# Designing a minibinder against a mycothiol-dependent isomerase domain

A glutamate stands out at this binding site: an acidic side chain among histidines and a spread of phenylalanines, methionines and other greasy residues. It belongs to our target, a mycothiol-dependent maleylpyruvate isomerase metal-binding domain-containing protein from Actinomycetes.

Target sequence: MINRIDSAIDVTAAIVEGIHADQLPAPSLCSGWDNRFELNHLVGGMRIFAGELSGASVDRDHHDDWLGADHHAAFKTAAELDRAAWHRPDALHTTVHLGFGRVPGHLAALIHLTEVVVHGVDLAVTTGQEELVDQRQCAELLDTMRDMDFGAFRRPGMFGPELAAPDGVAAHWRLLAFVGRDFGDTWMGSRIG

Starting binder, with 63 residues and three helices: SSSNISNPALIIVLYPILTYIPDKEKILKILKDVLKELKEKGGDPDDIEFLEDVVENFEKIVQ

Predicted starting complex, target first:
């Protein structure tokens, strides 16, 4: 688990480094969001989880402005704190206090891995950096998620229905199709072949 | 009151809903609908108890 989080941070860090400030207002793959909102969410999550694991809980809301004026510096700082926190000996046994409840460390790690990978892939697609996506990482996460029961959670306002993915579609598109991201026709028209 | 969640999908789906949507009344409606479905389909008692606690916390906030 910790090695998967490290690899996810490394891949997503490379993608974030390539995001220019003028790409932040563009629509994200998350319906109703722009790239700035999605990146801010990712950074805020990294800061909140790192604080909970290290015993230095932040008194900031997930909706706060975590990016400020320099999204590269904000992500870099969050990634350094996040990596250090997950490498603590007791990270997977630490209770993480989220605003909605208490989560055991091993489930918190699974949430965090999913958030770092999926939001990283979203940003890679919308910023033209799909070549940086780790296809093996996406395939491994998809296999992990397919062992779970999403049936009750495939509903309006949560996960959308799983989209059909044609044969030969890259693993990152199959992962996004599984989580029901709204792409319009982008992945179906440009990813077959 | 246990934190022993049996289905990790519950947490993966709930986290983005609970952390991104500013309208807490909208969140509460979604959570109640999911809780109703889990109870009707005989979901795991620990998952139901976790979601009941989340719903109760949000009910206090929106009052």
């Amino acid at each position: 688990m910790i090695n998967r989080i490290d690899s996810a941070i490394d891949v997503t860090a490379a993608i974030v480094e390539g995001i220019h400030a003028d790409q932040l207002p563009a629509p994200s793959l998350c319906s109703g969001w722009d790239n700035r909102f999605e990146l801010n969410h990712l950074v805020g999550g990294m800061r909140i989880f790192a604080g909970e694991l290290s015993g230095a809980s932040v008194d900031r809301d997930h909706h706060d402005d975590w990016l400020g004026a320099d999204h590269h510096a904000a992500f870099k700082t969050a990634a350094e704190l996040d990596r250090a926190a997950w490498h603590r000996p007791d990270a997977l046994h630490t209770t993480v206090h989220l605003g909605f409840g208490r989560v055991p460390g091993h489930l918190a790690a699974l949430i965090h891995l999913t958030e770092v990978v999926v939001h990283g892939v979203d940003l890679a697609v919308t910023t033209g950096q799909e070549e940086l996506v780790d296809q093996r990482q996406c395939a491994e996460l998809l296999d992990t998620m397919r062992d779970m029961d999403f049936g009750a959670f495939r509903r309006p306002g949560m996960f959308g229905p799983e989209l059909a993915a044609p044969d030969g579609v890259a693993a990152h598109w199959r992962l996004l199709a599984f989580v029901g991201r709204d792409f319009g026709d982008t992945w179906m028209g440009s990813r077959i072949g | 009151s246990s934190s022993n969640i049996s289905n990790p999908a519950l947490i993966i789906v709930l986290y983005p809903i609970l952390t991104y949507i500013p309208d807490k009344e909208k969140i509460l409606k979604i959570l109640k609908d999911v809780l109703k479905e889990l109870k009707e389909k005989g979901g795991d008692p620990d998952d139901i108890e976790f979601l009941e606690d989340v719903v109760e916390n949000f009910e206090k906030i929106v009052q």

Every structure here, and every gain, loss or tie, is a computed estimate rather than a measurement.

The binder's first helix supplies most of the interface, while the second lies by target Phe153 and Met158 and the third by target Phe100. Swaps are always in the binder, and each design is built on the current lead, the best so far.

## Ala9Leu and Ile11Leu

In the first helix, binder Ala9 rests against target Phe150 and Phe153, and Ile11 against target Ile111. Think of this pair as a large downgrade to predicted binding. No reliable pose emerges. Leucine may crowd the phenylalanines, though the swaps cannot be separated, and the starting design remains the lead.

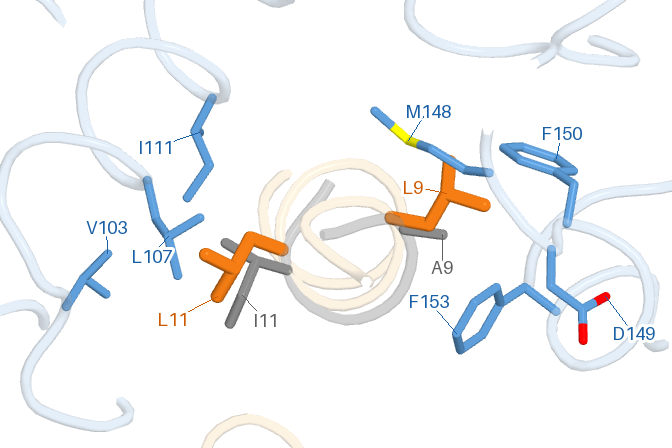
Ala9Leu and Ile11Leu, with old side chains gray, new ones orange, and target residues including Ile111, Phe150 and Phe153 blue. Dashes in these pictures mark polar contacts in a single prediction; the text counts only contacts that most of the models share.

## Ala9Ile

Now binder Ala9, beside target Phe150 and Phe153, changes alone. The likely effect, by computation, is that binding gets much weaker. The binder cannot be placed with confidence, which suggests that isoleucine needs more room than this spot offers.

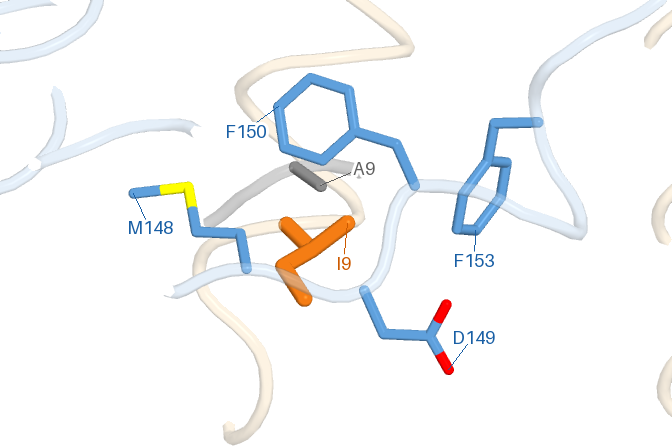
Ala9Ile beside target Met148, Asp149, Phe150 and Phe153.

## Tyr15Met and Tyr20Phe

Binder Tyr15 lies among target Phe49, Leu98, Phe100, Ile111 and Glu115 and hydrogen-bonds to His62. Binder Tyr20 touches target Trp33 and His41 and hydrogen-bonds to Glu115 and His119. Relative to the current lead, these swaps greatly weaken the modelled association. There is no dependable structure, but neither replacement has a hydroxyl, so lost hydrogen bonds at either position are a plausible cause.

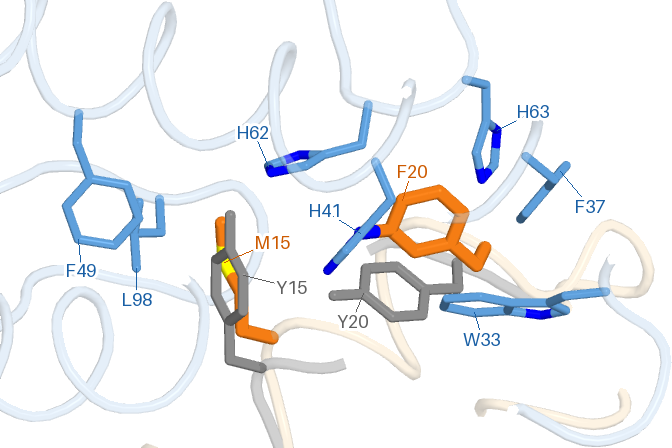
Tyr15Met and Tyr20Phe near target Trp33, His41, Phe49 and His62.

## Asn7Tyr

Binder Asn7, in the loop before the first helix, hydrogen-bonds to the backbone of target Asp149. Under Asn7Tyr, predicted binding is worse. The new contacts are uncertain; a long aromatic side chain probably cannot reproduce the short amide's bond.

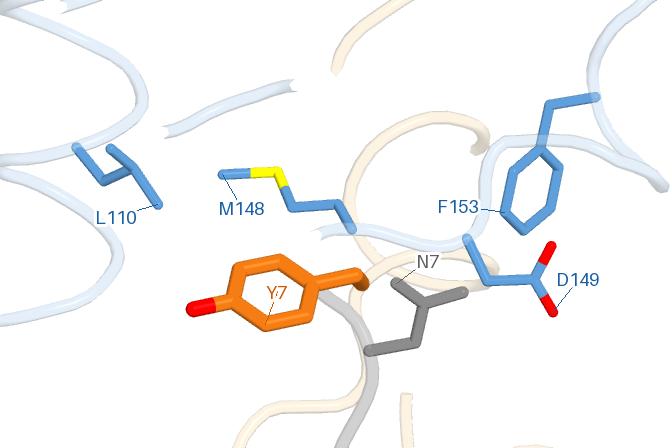
Asn7Tyr, laid onto the earlier design's pose, near target Met148, Asp149 and Phe153.

## Ser3Phe and Val54Tyr

Binder Ser3 grazes target Arg102 and Pro104, while Val54, in the third helix, meets target Phe100. Relative to the current lead, the pair seems to disfavor complex formation in the model.

Phe3 only brushes target Arg102, and Tyr54 still meets target Phe100. Binder Phe50, however, loses that ring, and binder Ile30 and Val34 lose target Gly157 and Met158, respectively. The added bulk may shift the helices without buying new packing.

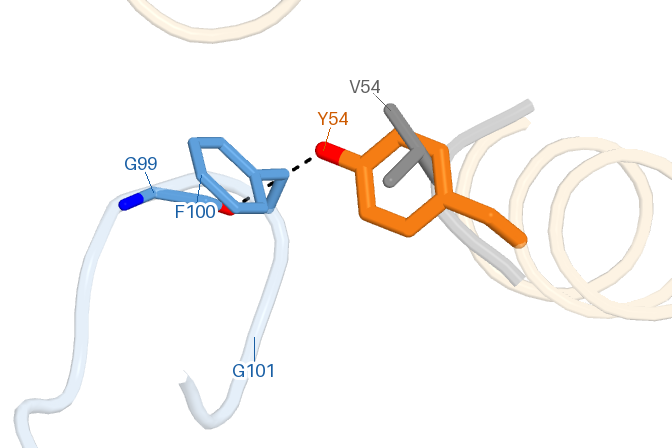
Val54Tyr beside target Gly99, Phe100 and Gly101.

## Ala9Val and Ile17Ser

Binder Ala9 faces target Phe150 and Phe153, and Ile17, further along the helix, leans on target Met158. Think of these swaps as a downgrade to expected binding. The pose is unresolved. Serine may give up useful hydrophobic packing, but this design cannot tell us what valine does alone.

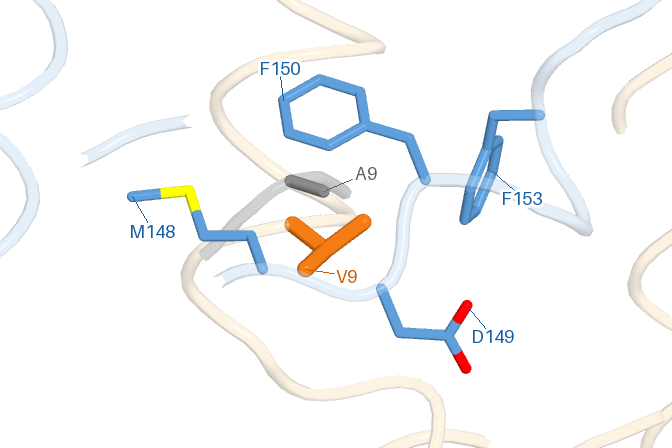
Ala9Val with target Met148, Asp149, Phe150 and Phe153.

## Pro22Phe and Phe58His

Binder Pro22, in a loop, skims target His63; Phe58, in the binder's third helix, has no lasting target contact. The predicted effect is that binding gets far weaker. No trustworthy pose results, and the old contacts do not explain the drop. Damage to the binder's own fold is one possibility.

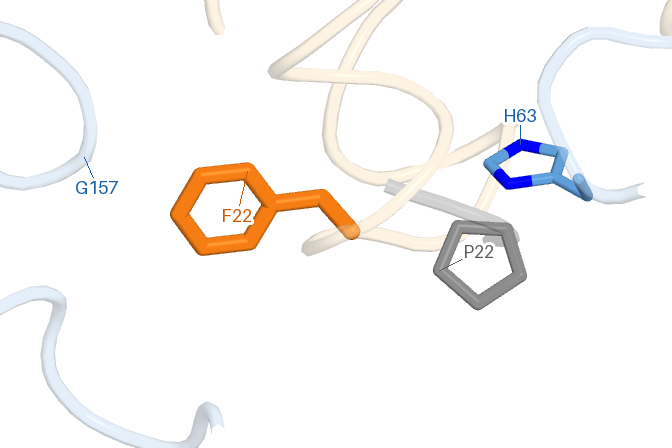
Pro22Phe, overlaid on the earlier design's pose, near target His63 and Gly157.

## Asn4Gly

Binder Asn4 sits in the opening loop with no consistent partner on the target. Relative to the current lead, Asn4Gly leaves the computed association about the same. Glycine finds no partner either, although binder Ile11 picks up target Phe100. Apparently there is little to lose here, and the swap is not kept.

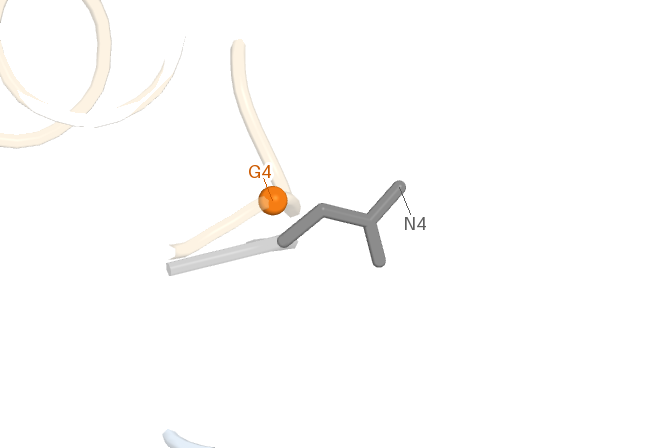
Asn4Gly, with no target residue close enough to draw.

## Ile12Phe and Glu37Ile

Binder Ile12 nestles against target Leu110, Met148 and Phe150. In the second helix, binder Glu37 touches target Ala152 and forms a salt bridge with Arg155. Under these swaps, modelled binding is better, and both enter the current lead.

Phe12 keeps the old partners and adds target Ile111, Thr114 and Met145. Ile37 gives up the salt bridge but lies against target Ala152, Arg155 and Met158. Binder Val13 and Ile17 shed some packing. Fuller coverage of greasy surface probably outweighs the losses, though neither swap can claim the credit alone.

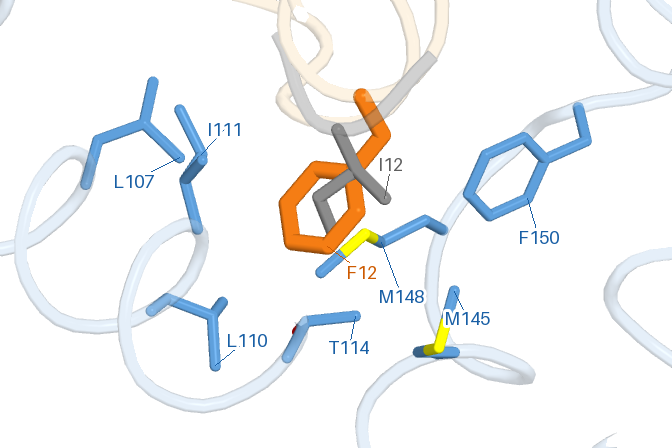
Ile12Phe among target Leu110, Ile111, Thr114, Met145, Met148 and Phe150.

## Ile5Lys and Val13Ala

Binder Ile5 contacts target Leu107, and Val13 contacts target Phe153. Relative to the current lead, the pair is predicted to disfavor complex formation.

Ala13 still reaches target Phe153, but Lys5 makes no stable contact. Despite some new packing elsewhere, binder Asn7 loses its hydrogen bond, and binder Ile11 and Ile37 lose target Ile111 and Met158, respectively. A charge replacing a hydrophobic group may loosen the loop, and the smaller alanine may also contribute.

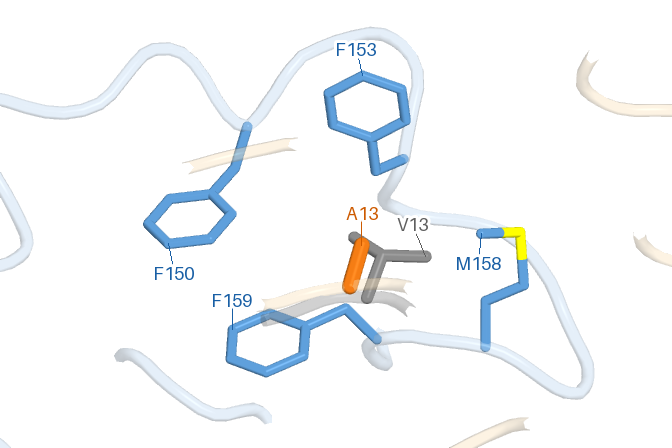
Val13Ala near target Phe150, Phe153, Met158 and Phe159.

## Ser1Gly and Pro8Ala

Binder Ser1 hardly reaches target Arg102, while Pro8 begins the first helix against target Met148. Think of the pair as a severe downgrade to computed binding. The complex has no convincing arrangement. Proline's rigid ring suits the start of a helix, so its loss is the likelier cause.

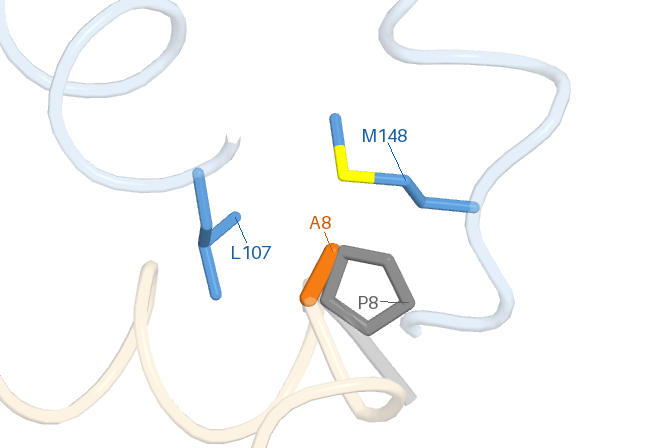
Pro8Ala beside target Leu107 and Met148.

## Asn7Glu and Pro8Ser

Binder Asn7 touches target Asp149 and bonds to its backbone, and Pro8 rests on target Met148. The expected effect is that binding gets much weaker. With no reliable pose, we can only infer why: glutamate cannot donate asparagine's hydrogen bond and may repel the aspartate, while proline is again missing.

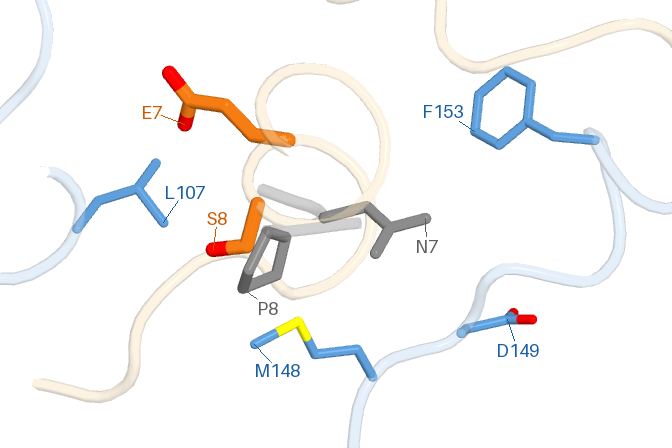
Asn7Glu and Pro8Ser near target Leu107, Met148 and Asp149.

## Pro16Trp

Binder Pro16, within the first helix, touches target Trp187. Relative to the current lead, Pro16Trp strengthens the predicted association, and it is carried forward.

Trp16 hydrogen-bonds to target Glu115 and settles against Met145, Phe150, Phe159 and Phe183. Binder Tyr20 also gains a bond to target Arg181. The indole seems well matched to this pocket, offering a broad nonpolar face to the walls and an NH to the glutamate.

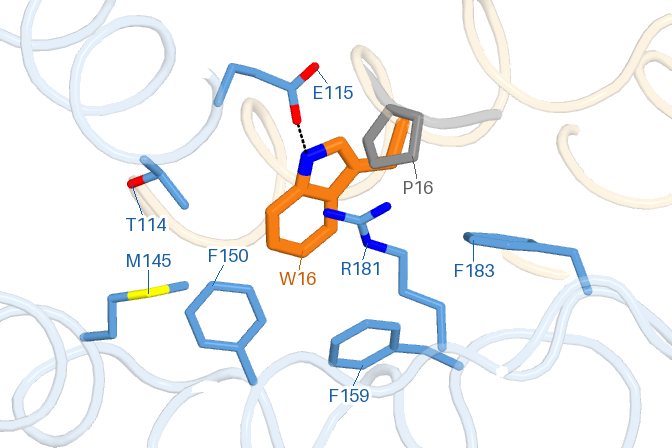
Pro16Trp among target Glu115, Met145, Phe150, Phe159 and Phe183.

## Trp16His and Thr19Ser

Binder Trp16 occupies that pocket, while Thr19 touches target His62 and makes a backbone hydrogen bond with target His63. Under these swaps, computed binding is worse.

His16 merely grazes target Met158. Ser19 keeps target His62 but loses the bond to His63. Histidine is probably too small to fill the pocket and reach target Glu115, though serine may share the blame.

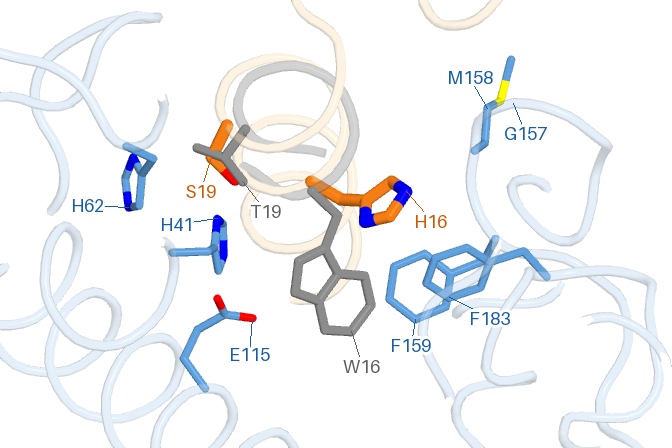
Trp16His and Thr19Ser near target His62, Glu115, Met158 and Phe159.

## Leu10Ala and Tyr15Asp

Binder Leu10 lies on target Phe153. Binder Tyr15 bonds to target His62 amid Phe49, Phe100, Ile111 and Glu115. Relative to the current lead, the pair seems to strongly disfavor the modelled complex. Its geometry is uncertain, but aspartate would put a negative charge in greasy surroundings beside a glutamate, which is probably costly.

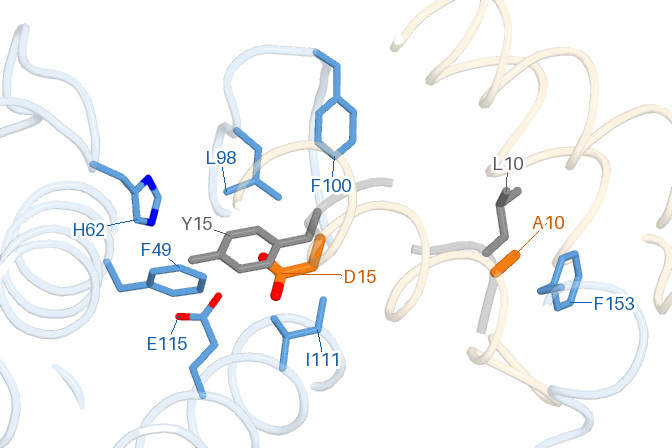
Tyr15Asp and Leu10Ala with target Phe49, His62, Glu115 and Phe153.

## Tyr15Leu and Asp33Phe

Binder Tyr15 has those same partners, and Asp33, in the second helix, just brushes target Met158. Think of this pair as a major downgrade to predicted binding. No credible pose appears. Hydrophobicity alone may be insufficient at position 15, although every swap there so far comes with a second change.

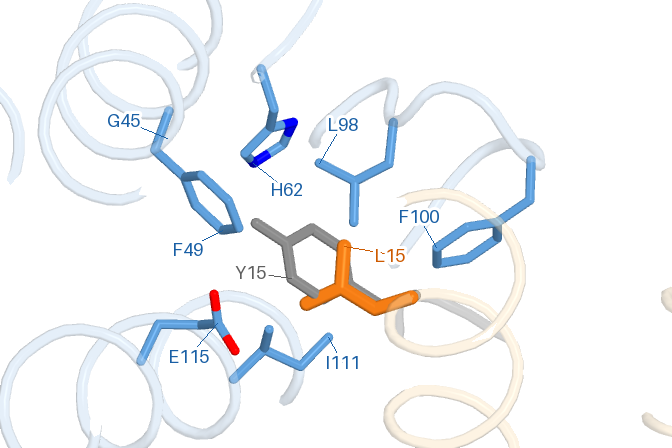
Tyr15Leu among target Phe49, His62, Phe100, Ile111 and Glu115.

## Ala9Val and Ile11Ala

Binder Ala9 now touches target Asp149, Phe150 and Phe153, and Ile11 touches target Phe100, Val103 and Ile111. The likely effect, as modelled, is that binding gets stronger, so both swaps are kept.

Val9 adds target Met148, while Ala11 makes only glancing contact. Binder Asn4 now hydrogen-bonds to target Arg102, and binder Ile5 reaches target Phe100, though binder Leu10, Phe12 and Val13 lose some packing. Trimming position 11 may let the opening loop settle closer. Ala9Val also appeared in a losing design, so its companion swap or the surrounding sequence probably matters.

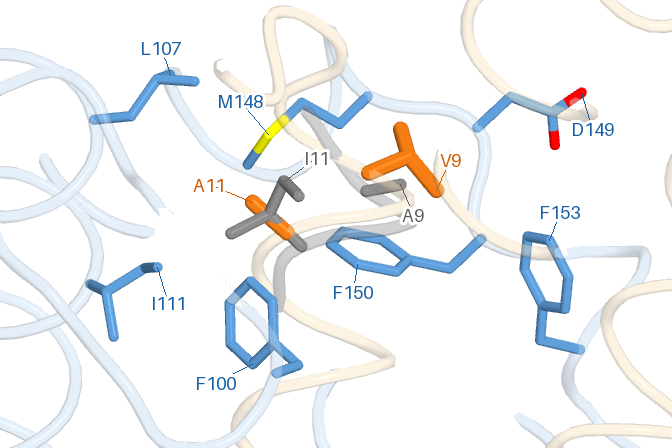
Ala9Val and Ile11Ala near target Phe100, Ile111, Met148 and Phe153.

## What this target wants from a binder

The best design carries Ala9Val, Ile11Ala, Ile12Phe, Pro16Trp and Glu37Ile. Its predicted binding is far better than the starting design's, with moderate confidence in the modelled interface.

Final sequence: SSSNISNPVLAFVLYWILTYIPDKEKILKILKDVLKILKEKGGDPDDIEFLEDVVENFEKIVQ

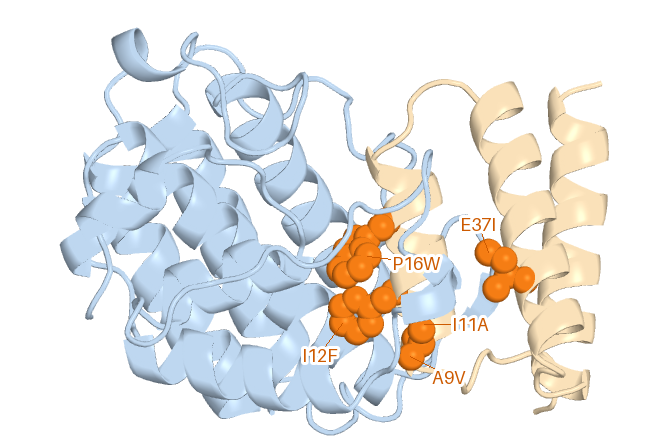
The whole final complex, with the target pale blue, the binder pale orange and side chains that differ from the start as orange spheres.

The predictions favor a first helix bearing aromatic residues that both pack and hydrogen-bond. Binder Trp16, the only gain isolated by a single swap, bonds to target Glu115. Binder Tyr15 bonds to target His62, and Tyr20 to target Glu115 and His119.

Around this center, they favor nonpolar side chains of suitable size: binder Phe12 against target Leu110 and Ile111, a compact Val9 against target Phe150 and Phe153, paired with a small Ala11, and binder Ile37 by target Met158. Binder Phe50 and Val54 cover target Phe100.

They argue against isoleucine, and perhaps leucine, at binder position 9, and against replacing Asn7. Paired swaps, which are less conclusive, also warn against charge at binder positions 5 and 15, a smaller ring at 16, added bulk at 54, and the loss of Pro8, Pro22, Phe58 or either interface tyrosine.